Mutations of a minibinder against a bacterial ABM domain-containing protein

Target sequence: MTEQILFRNVMKITEGSLEPFREAVRQAIEFVERNGPQIMVRTFIDEQEMRAVSFQLYRNCEDVLRHWEISDPHIRAVSKHCSVEKFEVYGNPSDEVAAGLSQFLSDGRGQIMNPLAGFTRF

Starting binder sequence: MTAEEKKEAREDFAARLLRRFIRRVEENGPGSVSPEEASRFLSFLSFILNMDEDDDDVLLLRLLF

Backbone model:
């Protein structure tokens, strides 16, 4: 239960890049559905604000590290069309997960929130 | 963080990943990792260690996506 870890990532889409962004994200999601350990990945878009949000749920931090070691050929394409505005980590990240995020947490774009209460039926 | 502190953080991260990888090979034997897996892992370490300030969002998206 408390081993699960959820990421929320808010992306600001580059002006003029809406359609390339959509396509890059679609390809990245198809790749991780086939190859990644996430038990849930969902992305959402607000075209008026040129903003997108992704949620990724992992069973545990070991799966997070396994995902990070997988080469996803589509991430560089996504990065050409957006920047990360902010992110949150919900759960209890391990030392290795925290180490990977440390510089970005210190820059004020990210935060960690530890579990309070909840459940997952899947 | 200063640029120097960020570089140190990335070096620490890479060292932790390498130690984890080595422990896995020691526990499971050298045949537990394919050449393709080893190549992908080493490429990731190389990216982390050689990236510059312009690559920050590439790394972050890889970690978040």
């Amino acid at each position: 239960m408390t081993e699960q870890i959820l990421f929320r990532n808010v992306m600001k889409i580059t002006e003029g890049s809406l359609e390339p962004f959509r396509e890059a994200v679609r390809q990245a999601i198809e790749f991780v559905e086939r190859n990644g350990p996430q038990i849930m990945v969902r992305t959402f878009i607000d075209e008026q604000e040129m903003r997108a949000v992704s949620f990724q749920l992992y069973r545990n931090c070991e799966d997070v590290l396994r995902h990070w070691e997988i080469s996803d050929p589509h991430i560089r394409a996504v990065s050409k069309h957006c920047s990360v505005e902010k992110f949150e980590v919900y759960g209890n990240p391990s030392d290795e997960v925290a180490a990977g995020l440390s510089q970005f947490l210190s820059d004020g774009r990210g935060q960690i929130m530890n579990p309070l209460a909840g459940f997952t039926r899947f | 963080m200063t640029a120097e502190e960020k570089k140190e953080a990335r070096e620490d991260f890479a060292a932790r990943l390498l130690r984890r990888f080595i422990r896995r090979v020691e526990e499971n034997g050298p045949g537990s990792v394919s050449p393709e897996e080893a190549s992908r892992f080493l490429s990731f370490l190389s990216f982390i260690l050689n990236m510059d300030e312009d690559d920050d969002d590439v790394l972050l998206l890889r970690l978040l996506f």

The binder starts with its third helix and C-terminal residue against the target's strands and neighboring helices, including target F7, M11, V78 and F87. Its first helix runs past target E69 and Q103, and all three helices touch target W68. All structures and binding outcomes here are computed, and none comes from an assay. Each mutant is made from, and compared with, the best design so far.

(1) V58E changes a valine in binder helix 3 that only grazes target I75, R76 and S79. Predicted affinity rises sharply, and the mutation is kept. The glutamate lies against R76 and S79 and forms a salt bridge with R76, probably supplying a charge partner that valine could not.

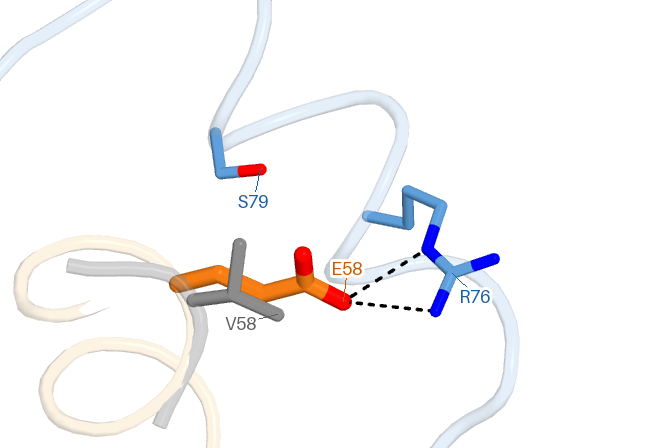
V58E with target R76 and S79; close-ups show the old side chain in gray, the new in orange and target residues in blue. In every panel, a dashed line is a polar contact in that particular model; the text counts only contacts that most of the models share.

(2) F13E replaces a helix 1 phenylalanine resting on target W68, A99 and G100. Predicted affinity falls steeply. The mutant cannot be placed reliably on the target, which suggests that this nonpolar patch needs hydrophobic cover and tolerates a carboxylate poorly.

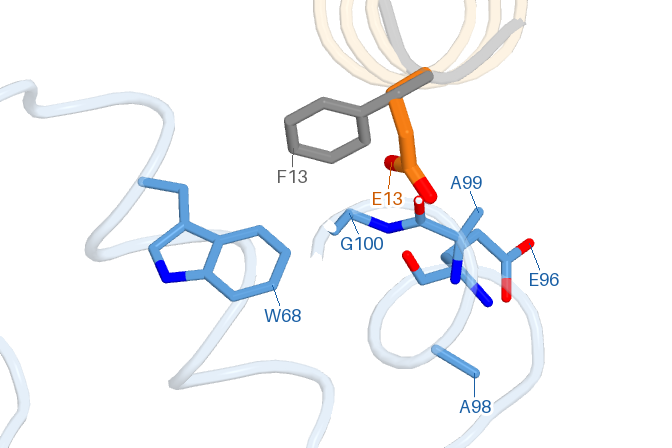
F13E laid onto the earlier design's pose, with target W68, E96, A98, A99 and G100.

(3) R16A/R24N/E58Q alters three charged binder residues: R16 touches target A99, R24 pairs with target E69 near R66, and E58 pairs with target R76. The result is a large fall in predicted affinity. A16 scarcely reaches target E96, N24 makes no lasting contact, and Q58 touches R76 without a salt bridge. Lost charge pairing is a likely cause, though no mutation can be singled out.

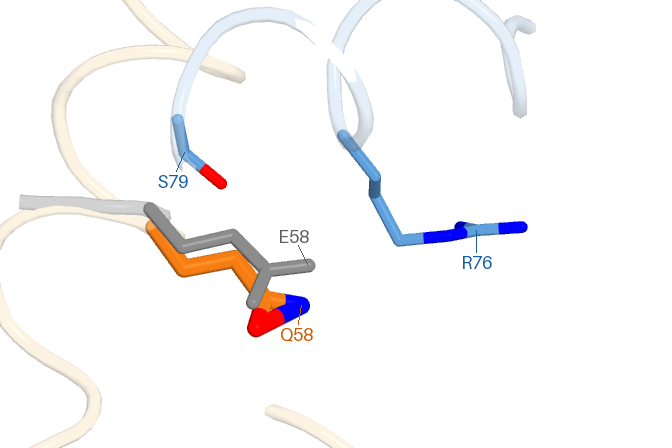
E58Q with target R76 and S79.

(4) M1W enlarges the binder's N-terminal residue, which touches target Q103 and S106. Predicted affinity falls. Tryptophan adds contact with target S102, but hydrogen bonds from binder R10 to target Q103 and binder D57 to the target V84 backbone disappear, perhaps outweighing that gain.

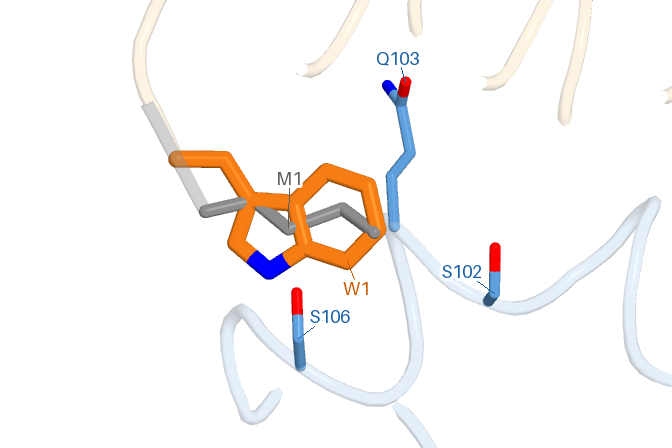
M1W with target S102, Q103 and S106.

(5) F65L changes the binder's C-terminal residue, whose ring sits among target V25, A28, I29, T43, S54, I75 and V78. Predicted affinity rises, and this becomes the best design so far. Leucine packs against just I75 and V78, with a backbone hydrogen bond to target Q56. The reduced packing does not explain the gain; the pocket may be tight for a ring.

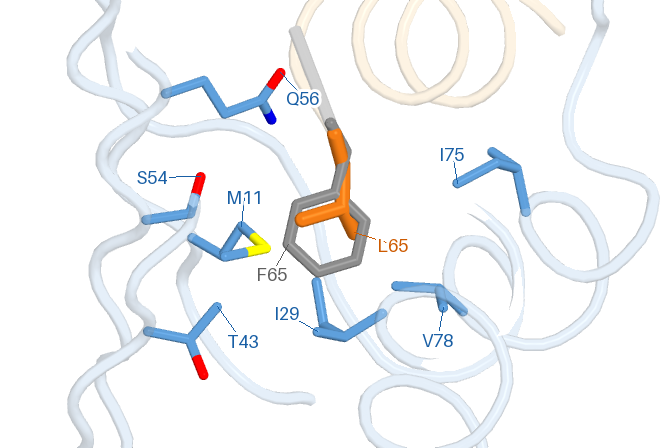
F65L with target M11, I29, T43, S54, Q56, I75 and V78.

(6) M1P puts proline in place of the methionine beside target Q103 and S106. Predicted affinity falls. Proline touches target S106 and D107 instead, and although binder R23 gains a salt bridge with target E96, binder R10 again loses its hydrogen bond to Q103. Weaker contact around Q103 may be responsible.

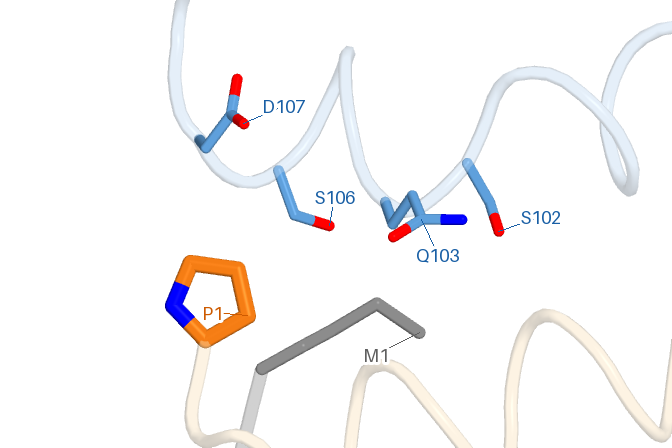
M1P with target S102, Q103, S106 and D107.

(7) R62Y replaces a helix 3 arginine that hydrogen-bonds to target S71, touches I75 and lies near the like-charged R76. A large fall in predicted affinity follows. Tyrosine retains contact with S71 and I75 and adds target W68, so its own contacts offer little explanation. Elsewhere, binder D56 loses its hydrogen bond to target Q103 and approaches the negative D107, suggesting that the ring shifts the helix.

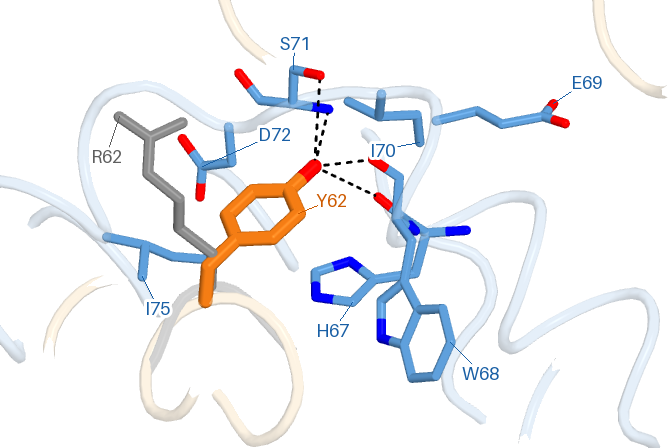
R62Y with target H67, W68, S71, I75 and neighboring residues.

(8) L65V shortens the binder leucine that touches target I75 and V78 and bonds through its backbone to Q56. Predicted affinity falls. Valine loses V78, and its backbone bonds to target H67 instead. Taken with F65L, this suggests a pocket best filled by an intermediate size.

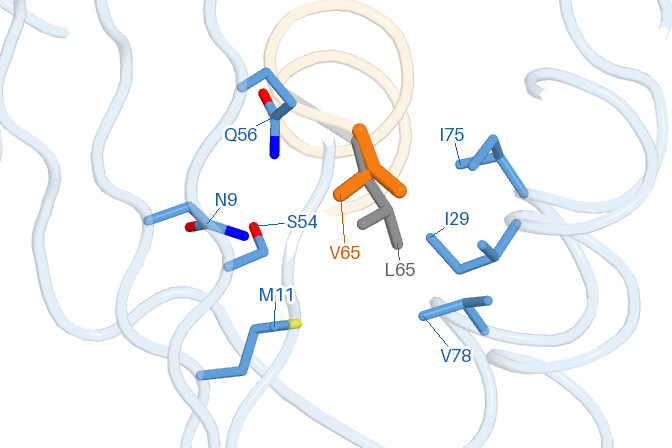
L65V with target Q56, I75, V78 and surrounding residues.

(9) L63Y changes a helix 3 leucine that packs against target W68 and L101 and makes a backbone hydrogen bond to W68. Predicted affinity falls. Tyrosine preserves these contacts, so the cause is unclear, although its hydroxyl may be poorly suited to nonpolar surroundings.

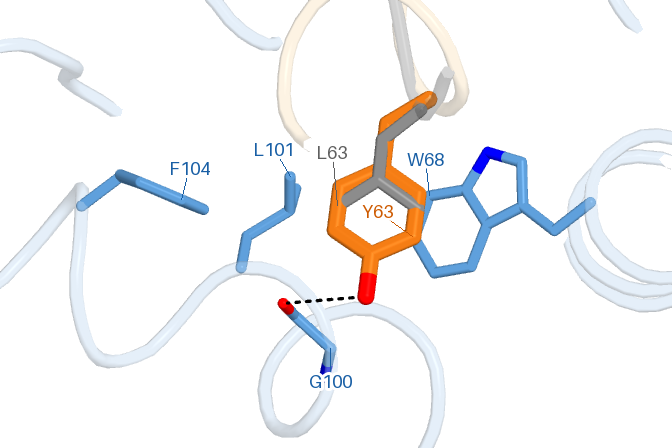
L63Y with target W68, G100, L101 and F104.

(10) L63F replaces the same leucine, against target W68 and L101, with phenylalanine. Predicted affinity is essentially unchanged, and leucine stays. The ring additionally reaches target G100 and F104, while binder D57 loses its bond to the target V84 backbone. Since a ring is tolerated, the hydroxyl is the likelier problem with tyrosine.

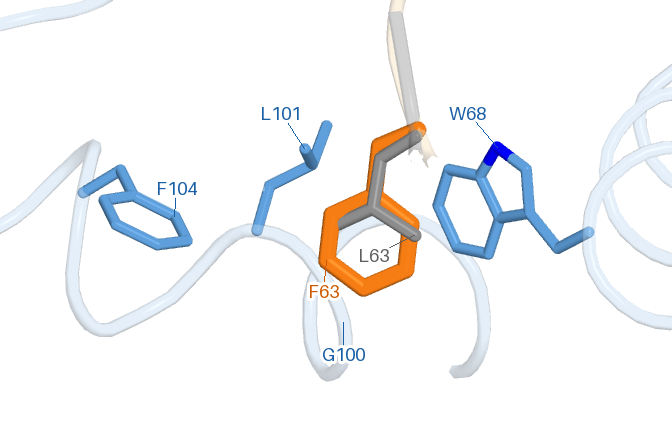
L63F with target W68, G100, L101 and F104.

(11) R24E/L63Y/L64K changes the binder arginine paired with target E69, the leucine on target W68 and L101, and the leucine on target F7, N9 and F87. Predicted affinity falls sharply. No dependable binding pose emerges. L63Y alone costs less, so placing glutamate near E69, burying a lysine, or both probably add to the loss.

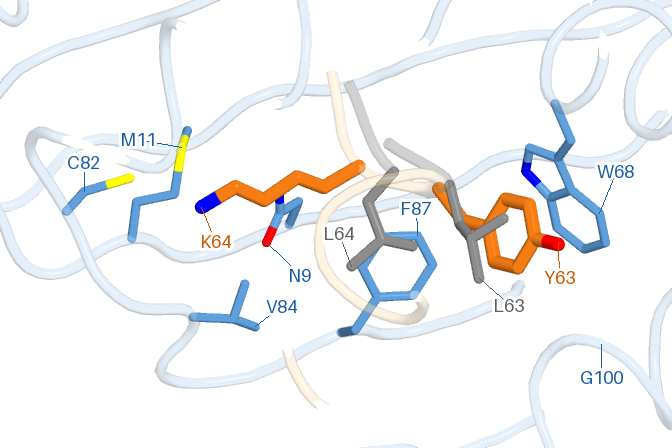
L64K and L63Y with target N9, M11, W68, F87 and nearby residues.

(12) K6Q removes the charge from a helix 1 lysine touching target Q103. Predicted affinity holds about level, and lysine is retained. Glutamine makes the same contact, suggesting that a long polar side chain suffices here.

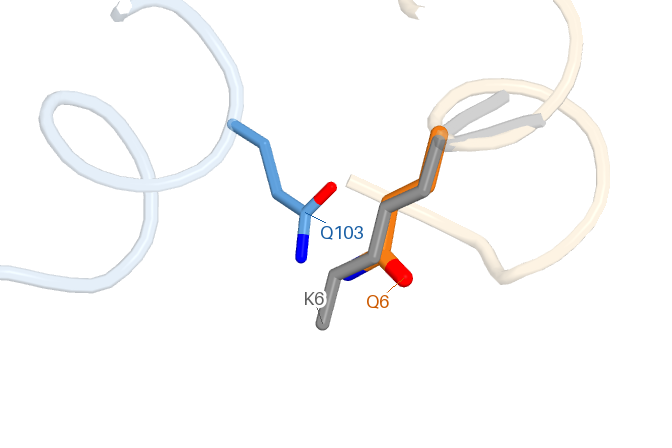
K6Q with target Q103.

(13) M1N puts a short polar residue in place of the methionine on target Q103 and S106. Predicted affinity falls. Asparagine makes no persistent contact, and the hydrogen bond from binder R10 to Q103 is lost, as with tryptophan and proline. Methionine may help hold this end of the helix in position.

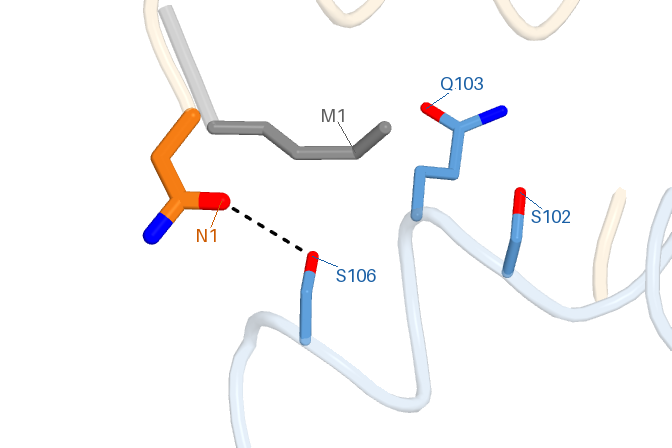
M1N with target S102, Q103 and S106.

(14) R10K/R40I/E58A changes three binder residues: R10 bonds to target Q103, R40 touches target F31 and P73 and bonds to the I70 backbone, and E58 pairs with target R76. Predicted affinity falls by a wide margin. K10 preserves its bond, but I40 only packs against I70, and A58 merely brushes target S79. The polar contacts lost at positions 40 and 58 are plausible causes, though their shares cannot be separated.

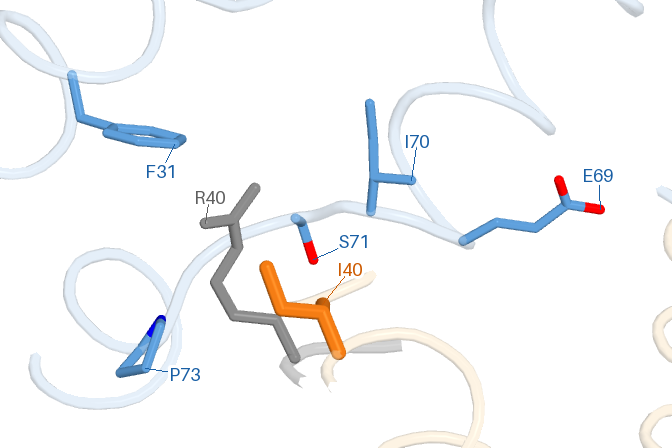
R40I with target F31, E69, I70, S71 and P73.

(15) E37N neutralizes a helix 2 glutamate in marginal contact with target R66. Predicted affinity falls. Asparagine has no stable partner, and binder D56 loses its bond to target Q103. Glutamate may attract R66 even without a salt bridge.

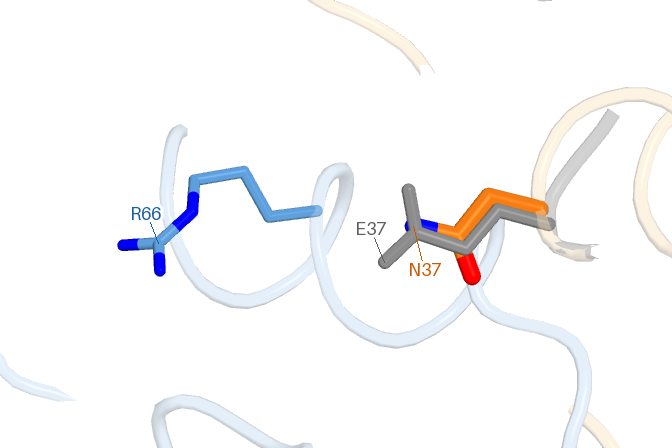
E37N with target R66.

(16) F44L replaces a helix 2 phenylalanine lying against target W68 and S71. Predicted affinity falls. Leucine retains S71 but no longer reaches W68, so the loss of aromatic packing is a likely cause.

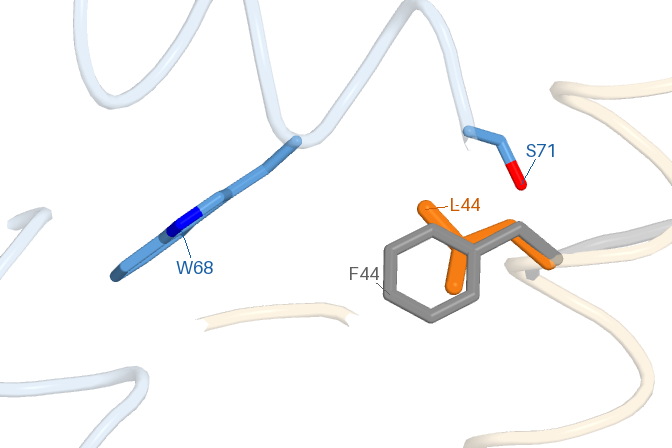
F44L with target W68 and S71.

(17) E8A/A9M/R20H alters binder helix 1, where E8 has no regular target contact, A9 grazes target S102, and R20 forms salt bridges with target E62 and E69 and touches target L65. Predicted affinity rises, and all three mutations are kept. A8 remains out of contact, M9 packs against target S102 and Q103, and H20 touches all of arginine's partners, hydrogen-bonding to both glutamates. Binder L17 and F21 gain contact with target W68 and E69, respectively, while binder M1 leaves S106. Closer packing along the helix may explain the gain, which cannot be assigned to one mutation.

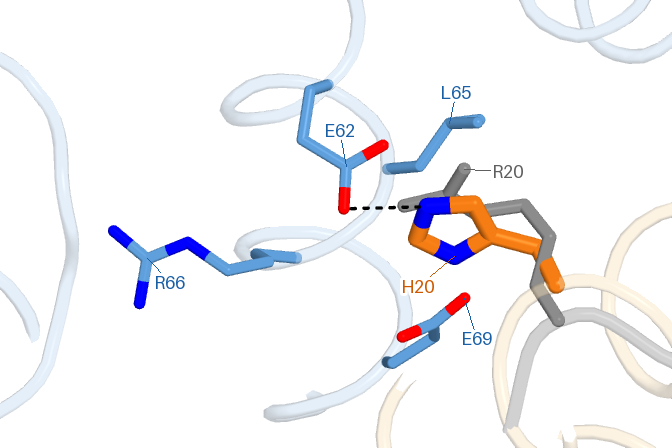
R20H with target E62, L65, R66 and E69.

The best design overall carries E8A/A9M/R20H/V58E/F65L. Its interface is modelled with confidence, and its predicted affinity is far above that of the starting binder.

Final binder sequence: MTAEEKKAMREDFAARLLRHFIRRVEENGPGSVSPEEASRFLSFLSFILNMDEDDDDELLLRLLL

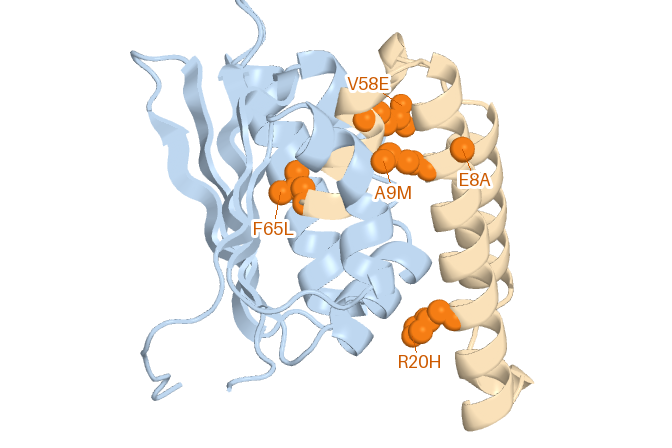
The final complex, with the target pale blue, the binder pale orange and side chains that differ from the start as orange spheres.

The predictions favor a hydrophobic core around target W68, with phenylalanine at binder positions 13 and 44 and leucine or phenylalanine at 63. Leucines at binder positions 60, 61 and 64 cover the target's strands, though none was tested alone. At the binder's C-terminus, leucine suits target I75 and V78 better than phenylalanine or valine.

Around this core, the predictions favor glutamate at binder position 58, facing target R76, along with glutamate at 37 and arginine at 62. Evidence from combined mutations also supports arginine at 24 for target E69, arginine at 40 for the target backbone near I70, and methionine at 9 together with histidine at 20. Methionine is preferred at position 1, while position 6 accepts lysine or glutamine. The changes to avoid, by these predictions, are charges in the hydrophobic core, tyrosine at 62 or 63, and loss of the charge pairs with target E69 and R76.